Target, a C-GCAxxG-C-C family protein from Ignavibacterium sp.: MKTISERSLELFKSGYYCSESILIAAAEKLGIESELIPRIASGFGSGIAETNGTCGAVPGAVMAIGLLCGRNHSTENIDVNFQLTKDFVENFKTVFKSTQCTALTKCNLSTIEGKKKFKNYNAICVCNDIVEKSGEILDQIFAEYYAE

Starting minibinder: GLSEAEADVQIDREVAEFRENVAAAKIEAEAEAAAEGVSPEEADELAARIYRKKFRRHLKKLFKKVRQLYRSNGLSKAELKRGLRRLRKKLQQN

Backbone model:
Amino acid sequence: MKTISERSLELFKSGYYCSESILIAAAEKLGIESELIPRIASGFGSGIAETNGTCGAVPGAVMAIGLLCGRNHSTENIDVNFQLTKDFVENFKTVFKSTQCTALTKCNLSTIEGKKKFKNYNAICVCNDIVEKSGEILDQIFAEYYAE
Amino acid sequence: GLSEAEADVQIDREVAEFRENVAAAKIEAEAEAAAEGVSPEEADELAARIYRKKFRRHLKKLFKKVRQLYRSNGLSKAELKRGLRRLRKKLQQN
Repeated sequence: MKTISERSLELFKSGYYCSESILIAAAEKLGIESELIPRIASGFGSGIAETNGTCGAVPGAVMAIGLLCGRNHSTENIDVNFQLTKDFVENFKTVFKSTQCTALTKCNLSTIEGKKKFKNYNAICVCNDIVEKSGEILDQIFAEYYAE
Repeated sequence: GLSEAEADVQIDREVAEFRENVAAAKIEAEAEAAAEGVSPEEADELAARIYRKKFRRHLKKLFKKVRQLYRSNGLSKAELKRGLRRLRKKLQQN
């Protein structure tokens, strides 16, 4: 079975947004099938629909951790979910220094010029690296807290 | 070997121990951060980082112990999958 890193990158290169790609790969690893996946992740693509928001890999991974250990009732303990989510965000920031789309891509996607700049080869390589590394962090989390 | 029901009882014991360990880890993290002699705000941030690492270590140990319990007693992969699902549910209980 492919790692979350390998599968996410494959899906991203095939045209899914990074948020979608990561969520799909995580769901496959957990054996979860749902009509809501990846559609609940779509709006996080391109820095929250090109608004220069948070990089979509972050909410994609957060939703993946939610599949692993999220809750369905407000009375359930959330400590494991929050600690693993914080672990992901901390590791992501250690590698990439920011979670913000503009900081990571150096492109203002809310403008025509920024979108043109983003389509160049270097910006795509950055997003590939982000997806691959985000998947690697998730692979470590999943290996520690879930058996196949 | 051990039955699934007997393994579930042992999972309860492991969760209780985990909860005690992470409660202690929070106190340890606060003490370690305070010993660094930084500002109160810096100490809070450092304590949170230390606690997160300790929490992760204890959680990893918990899952390893449960996997070992099942494998060393000859329980199947299907039984382990169910056992880990019950473990995750127990961690979500108070």

All structures and binding effects here are a model's predictions, plausible estimates rather than measurements.

## Round 1: L59F and N94S

With L59F and N94S, the design was inferior by the score to the starting template. In helix 2, the binder's Leu59 had rested against target Val80 and Tyr145, while its terminal Asn94 only grazed target Thr75 and Asn77. The variant could not be placed reliably. Phenylalanine may have crowded the hydrophobic patch, but the two effects could not be separated.

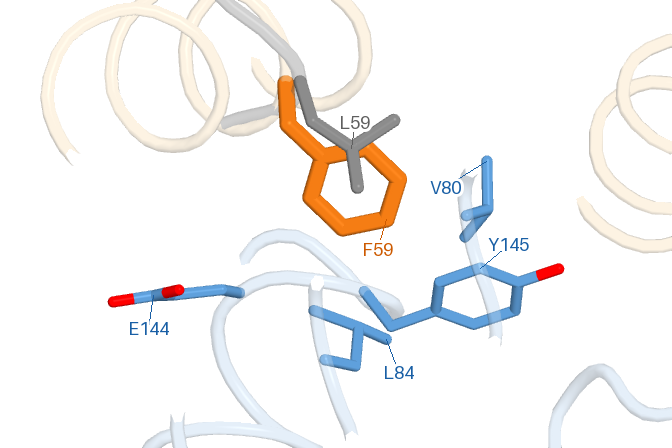
L59F near target Val80, Leu84 and Tyr145, with the old side chain gray, the new one orange and target residues blue. Here and below, any dashes link polar atoms that lie close in one sampled model; the discussion ignores those that don't recur across predictions.

## Round 2: K60R

K60R left the score about level. The binder's Lys60, in helix 2, had lain against target Glu144, and arginine formed a salt bridge with it. Binder Arg67 gained a backbone hydrogen bond at target Ala147, while binder Leu84 lost contact with that residue. The template stayed.

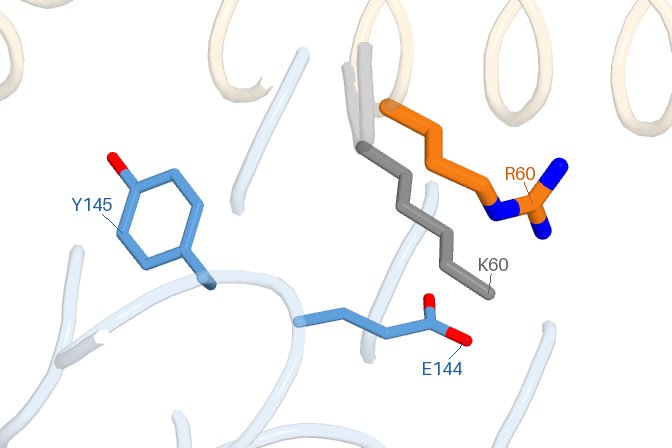
K60R beside target Glu144 and Tyr145.

## Round 3: R49L and L91I

R49L with L91I scored as inferior and was dropped. Binder Arg49 had only brushed target Glu90, and binder Leu91, in helix 3, had leaned on target Val80. No dependable binding mode emerged. Either the lost charge or isoleucine's branching near the backbone could have been responsible.

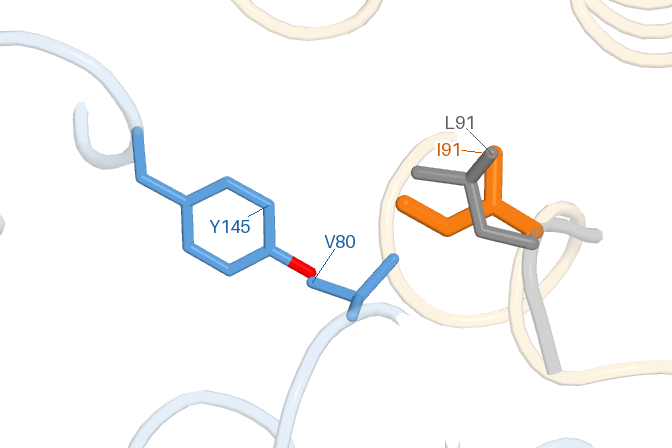
L91I near target Val80 and Tyr145.

## Round 4: F55N and R67V

The pair F55N and R67V was far inferior by the score. Binder Phe55 had covered target Asp79, Val80 and Gln83, whereas binder Arg67 had just skimmed the target's C-terminal residues. The complex became uncertain. Trading a broad ring for a small polar amide is the likelier cause, though it was not tested alone.

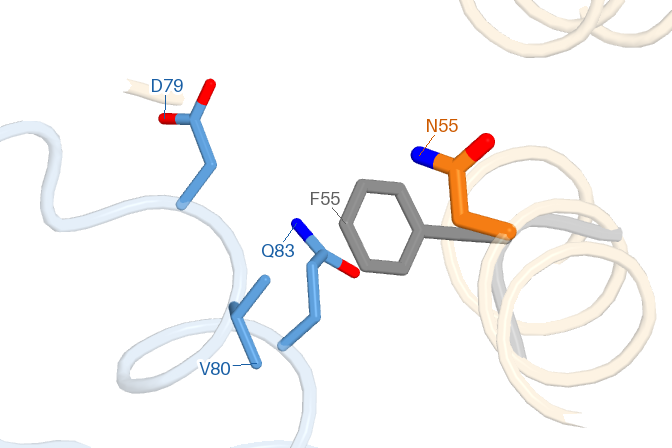
F55N, overlaid on the earlier design's pose, with target Asp79, Val80 and Gln83.

## Round 5: F63L

F63L made no appreciable difference to the score and was not kept. Leucine met target Tyr145 as binder Phe63 had, suggesting that this helix 2 position did not need a ring. Elsewhere, the binder gained contacts through Arg67 and Lys81 and lost others through Leu59 and Leu84.

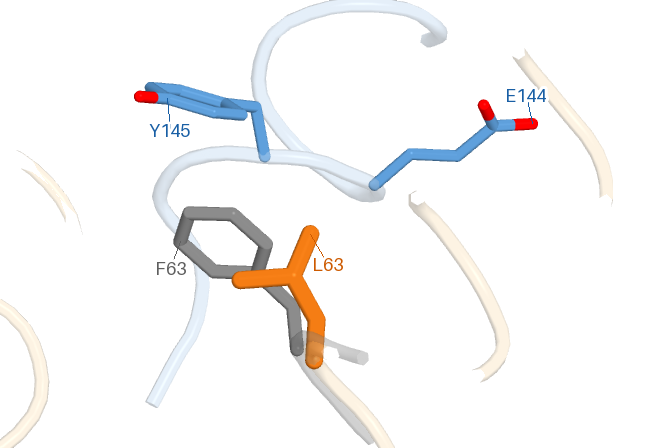
F63L beside target Glu144 and Tyr145.

## Round 6: R88V

By the score, R88V was superior, and it became the template. The binder's Arg88, in helix 3, had lain against target Tyr146; valine touched target Cys69 instead. A nonpolar side chain probably suited this spot better than a long, charged one. Helix 2 contacts also changed, with binder Arg52 gaining a salt bridge to target Asp87 but nearing the like-charged Lys86.

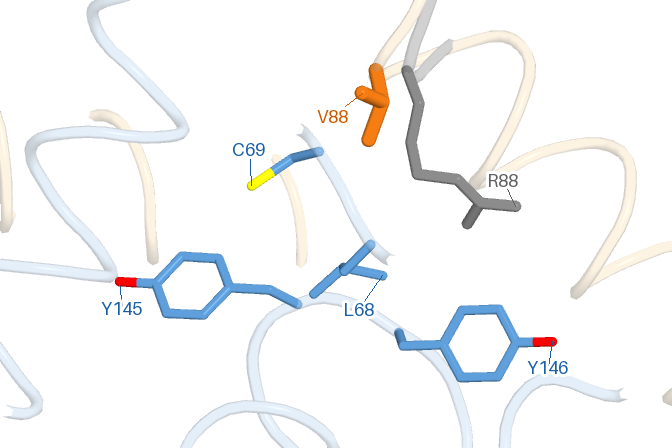
R88V among target Leu68, Cys69, Tyr145 and Tyr146.

## Round 7: L80G

L80G proved inferior to the template by the score. Binder Leu80 had scarcely reached target Ala147, and glycine made no lasting contact. Binder Arg56 and Arg67 also came away from target Gln83 and Glu144, respectively. With so little direct contact at stake, glycine may have acted by loosening helix 3.

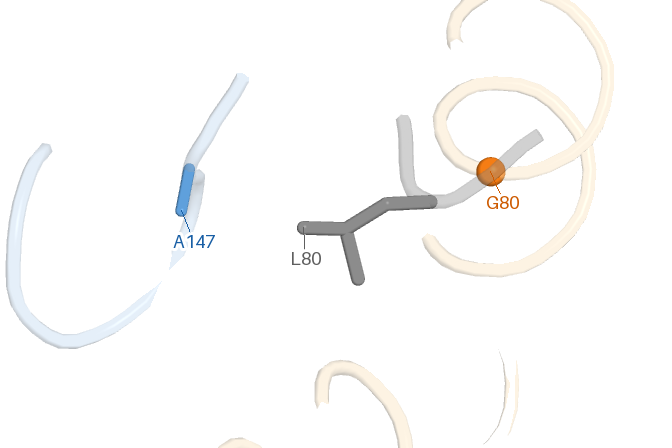
L80G near target Ala147.

## Round 8: R52P, L59I and K77H

Together, R52P, L59I and K77H gave a far inferior score. On the binder, Arg52 had formed salt bridges with target Asp87 and Glu90, Leu59 had sat against target Val80 and Tyr145, and Lys77 had hardly touched the target. No convincing complex was predicted. Proline inside helix 2 is the natural suspect because it breaks backbone hydrogen bonding, but the other substitutions may have contributed.

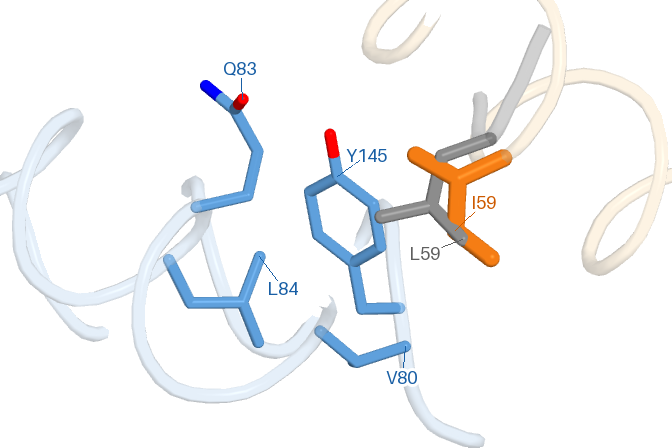
L59I near target Val80, Gln83, Leu84 and Tyr145.

## Round 9: V88F

V88F was superior by the score and was carried forward. Where the binder's valine had reached only target Cys69, phenylalanine spanned Leu68, Cys69, Val80 and Tyr145. The ring presumably filled a hydrophobic hollow that valine had left partly empty. The gain came despite lost salt bridges from binder Arg52 to target Asp87 and from binder Lys60 to target Glu144.

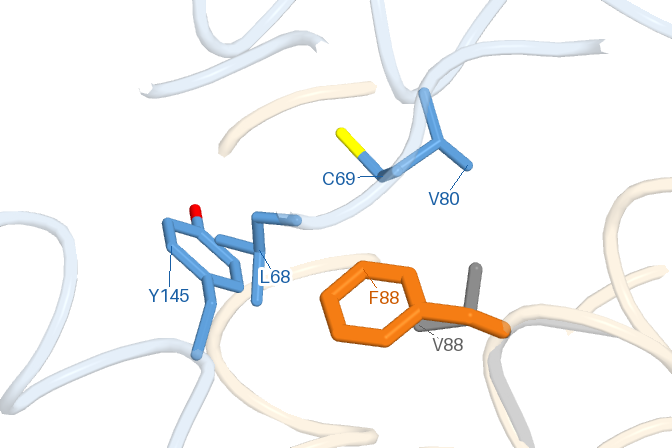
V88F among target Leu68, Cys69, Val80 and Tyr145.

## Round 10: A48E, R52N and K60R

Combining A48E, R52N and K60R produced a superior score and a new template. Binder Ala48 had made no stable contact, but glutamate paired with target Lys86. Replacing binder Arg52 gave up a salt bridge to target Glu90 and removed a positive charge beside Lys86, and the asparagine hydrogen-bonded to target Gln83. Binder Arg60 added target Tyr145 to the existing Glu144 contact, and binder Arg56 gained hydrogen bonds to Gln83.

Better charge matching around target Lys86 is a plausible explanation, since K60R alone had been neutral in an earlier template. This round could not apportion the credit, however.

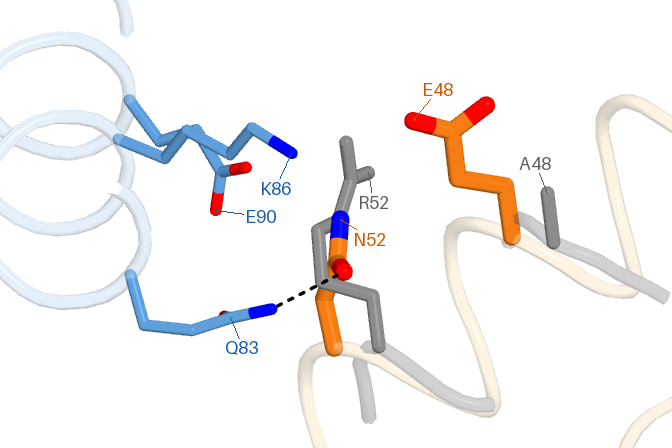
R52N and A48E with target Gln83, Lys86 and Glu90.

## Round 11: K64R and K81R

The score barely moved with K64R and K81R, so neither was adopted. Binder Lys64 had had no regular partner, and arginine reached target Glu144 to form a salt bridge. Binder Arg81 kept the lysine's contact with target Tyr146 and added Ala147. These peripheral contacts may have been too exposed to water to matter much.

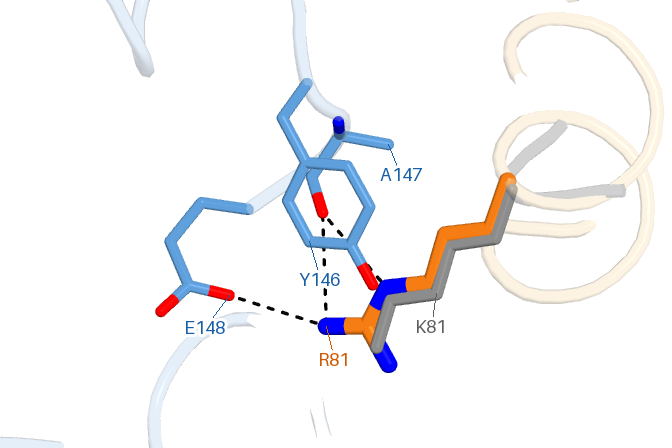
K81R beside target Tyr146, Ala147 and Glu148.

## Round 12: K81R

On its own, K81R scored on a par with the template, which was retained. Both side chains at this helix 3 position rested on target Tyr146, as might be expected of two long, positively charged residues.

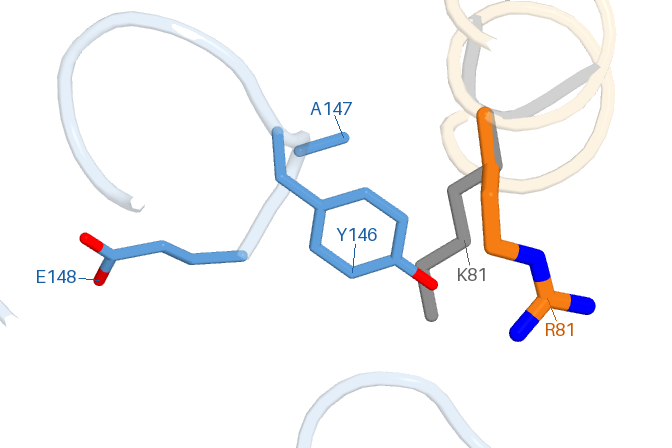
K81R near target Tyr146, Ala147 and Glu148.

## Round 13: R56Y, L84I and F88P

A far inferior score followed R56Y, L84I and F88P. Binder Arg56 had engaged target Gln83, Lys86, Asp87 and Glu90, binder Leu84 had touched target Tyr146 and Ala147, and binder Phe88 had occupied the hydrophobic hollow. The variant had no trustworthy placement. Both contacting helices were altered at once, one with a proline, so no single cause could be assigned.

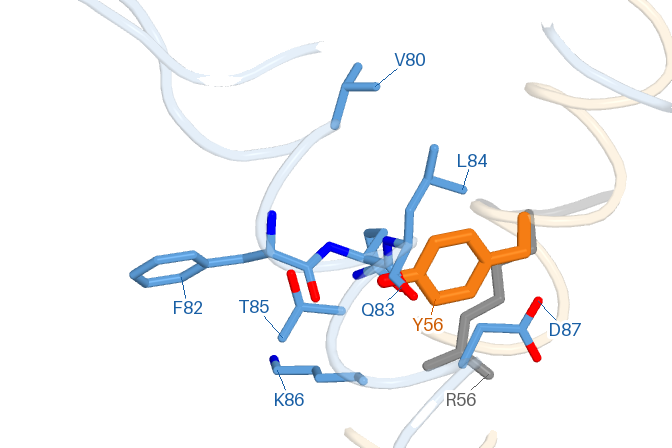
R56Y, overlaid on the earlier design's pose, near target Gln83, Lys86 and Asp87.

## Round 14: E48K

E48K was inferior by the score and was discarded. Binder Glu48 had paired with target Lys86, whereas lysine found no stable partner, consistent with repulsion between like charges. Binder Arg56 also lost its hydrogen bonds to target Gln83, hinting that the salt bridge helped position this stretch of helix 2.

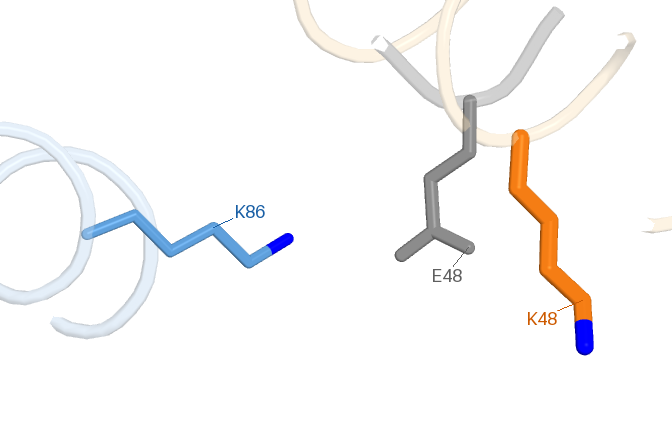
E48K near target Lys86.

## Round 15: R56Y

Alone, R56Y was far inferior to the template by the score. Binder Arg56 had hydrogen-bonded to the side chain and backbone of target Gln83 and formed a salt bridge with Glu90. Tyrosine still touched Gln83 and hydrogen-bonded to target Asp87, but those earlier bonds were gone, as were the target contacts of binder Glu48 and Asn52. A rigid, neutral ring apparently could not replace arginine's charge and multiple donors, which may also explain part of round 13.

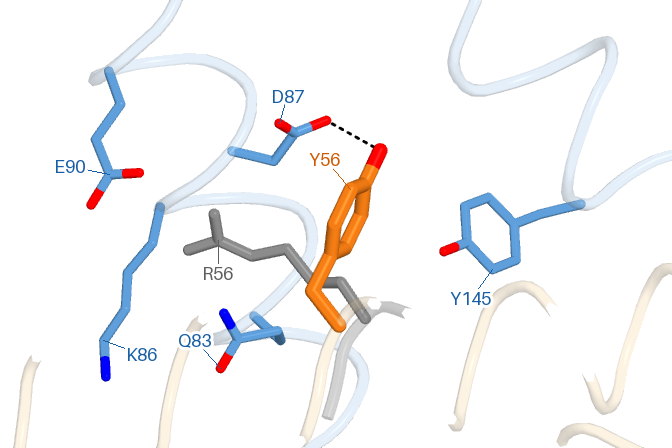
R56Y among target Gln83, Lys86, Asp87, Glu90 and Tyr145.

## Round 16: L80V

L80V came out roughly even by the score, leaving the template unchanged. Binder Leu80 had touched target Ala147; valine did not, and binder Leu84 lost that contact too. The contact therefore seemed dispensable, which fits the idea that glycine had hurt through the binder's own structure.

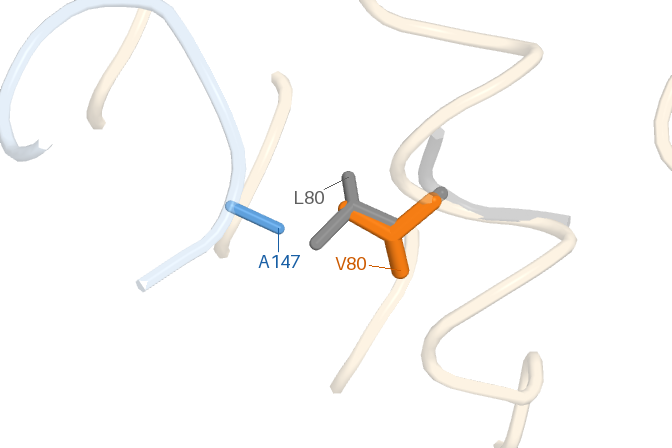
L80V near target Ala147.

## Round 17: E45R and Q92R

With E45R and Q92R, the design scored as superior and replaced the template. Binder position 45 made no lasting target contact with either residue. Near the end of helix 3, binder Gln92 had hydrogen-bonded to the backbone of target Cys69, Gly70 and Asn77. Arginine gave up the Cys69 bond, kept the others and lay along target Arg71 and Glu76. That broader coverage of the loop is the likelier source of the gain, though an indirect effect of E45R was not excluded.

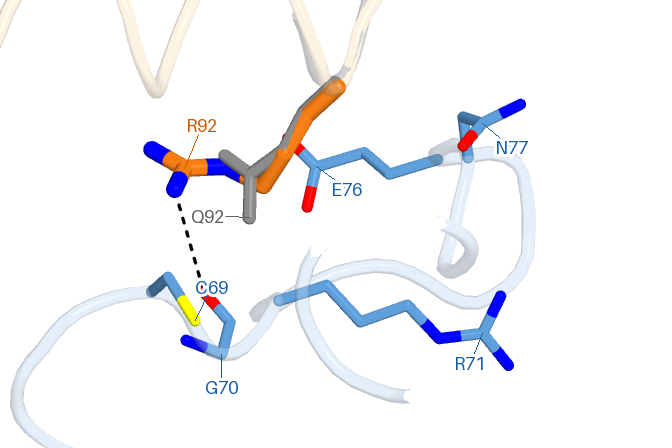
Q92R with target Cys69, Gly70, Arg71, Glu76 and Asn77.

## The final design

The best design carried E45R, A48E, R52N, K60R, R88F and Q92R. It was far superior to the start by the score, with a confidently predicted interface.

Final sequence: GLSEAEADVQIDREVAEFRENVAAAKIEAEAEAAAEGVSPEEADRLAERIYNKKFRRHLRKLFKKVRQLYRSNGLSKAELKRGLRRLFKKLRQN

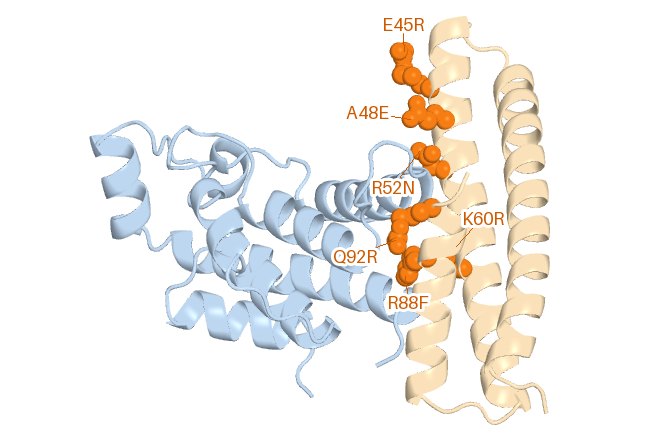
The final complex, with the target pale blue, the binder pale orange and side chains that differ from the start as orange spheres.

The predictions favor hydrophobic cover over target Val80, Tyr145 and their neighbors. At binder position 88, phenylalanine outdid valine, which outdid arginine. Binder Phe55, Leu59 and Leu91 appear worth keeping, although they were only changed in combinations, and position 63 accepted leucine or phenylalanine.

Along target Gln83, Lys86 and Glu90, the predictions favor a matched polar face on the binder: an acid at 48, arginine at 56 and, less certainly, asparagine at 52. Binder Arg92 appears to suit the target loop around Gly70 to Asn77, while extra arginines facing the target's C-terminal end offered little by themselves. The changes predicted to be unfavorable were a positive charge at binder position 48, tyrosine at 56, glycine at 80 and, probably, proline within either contacting helix.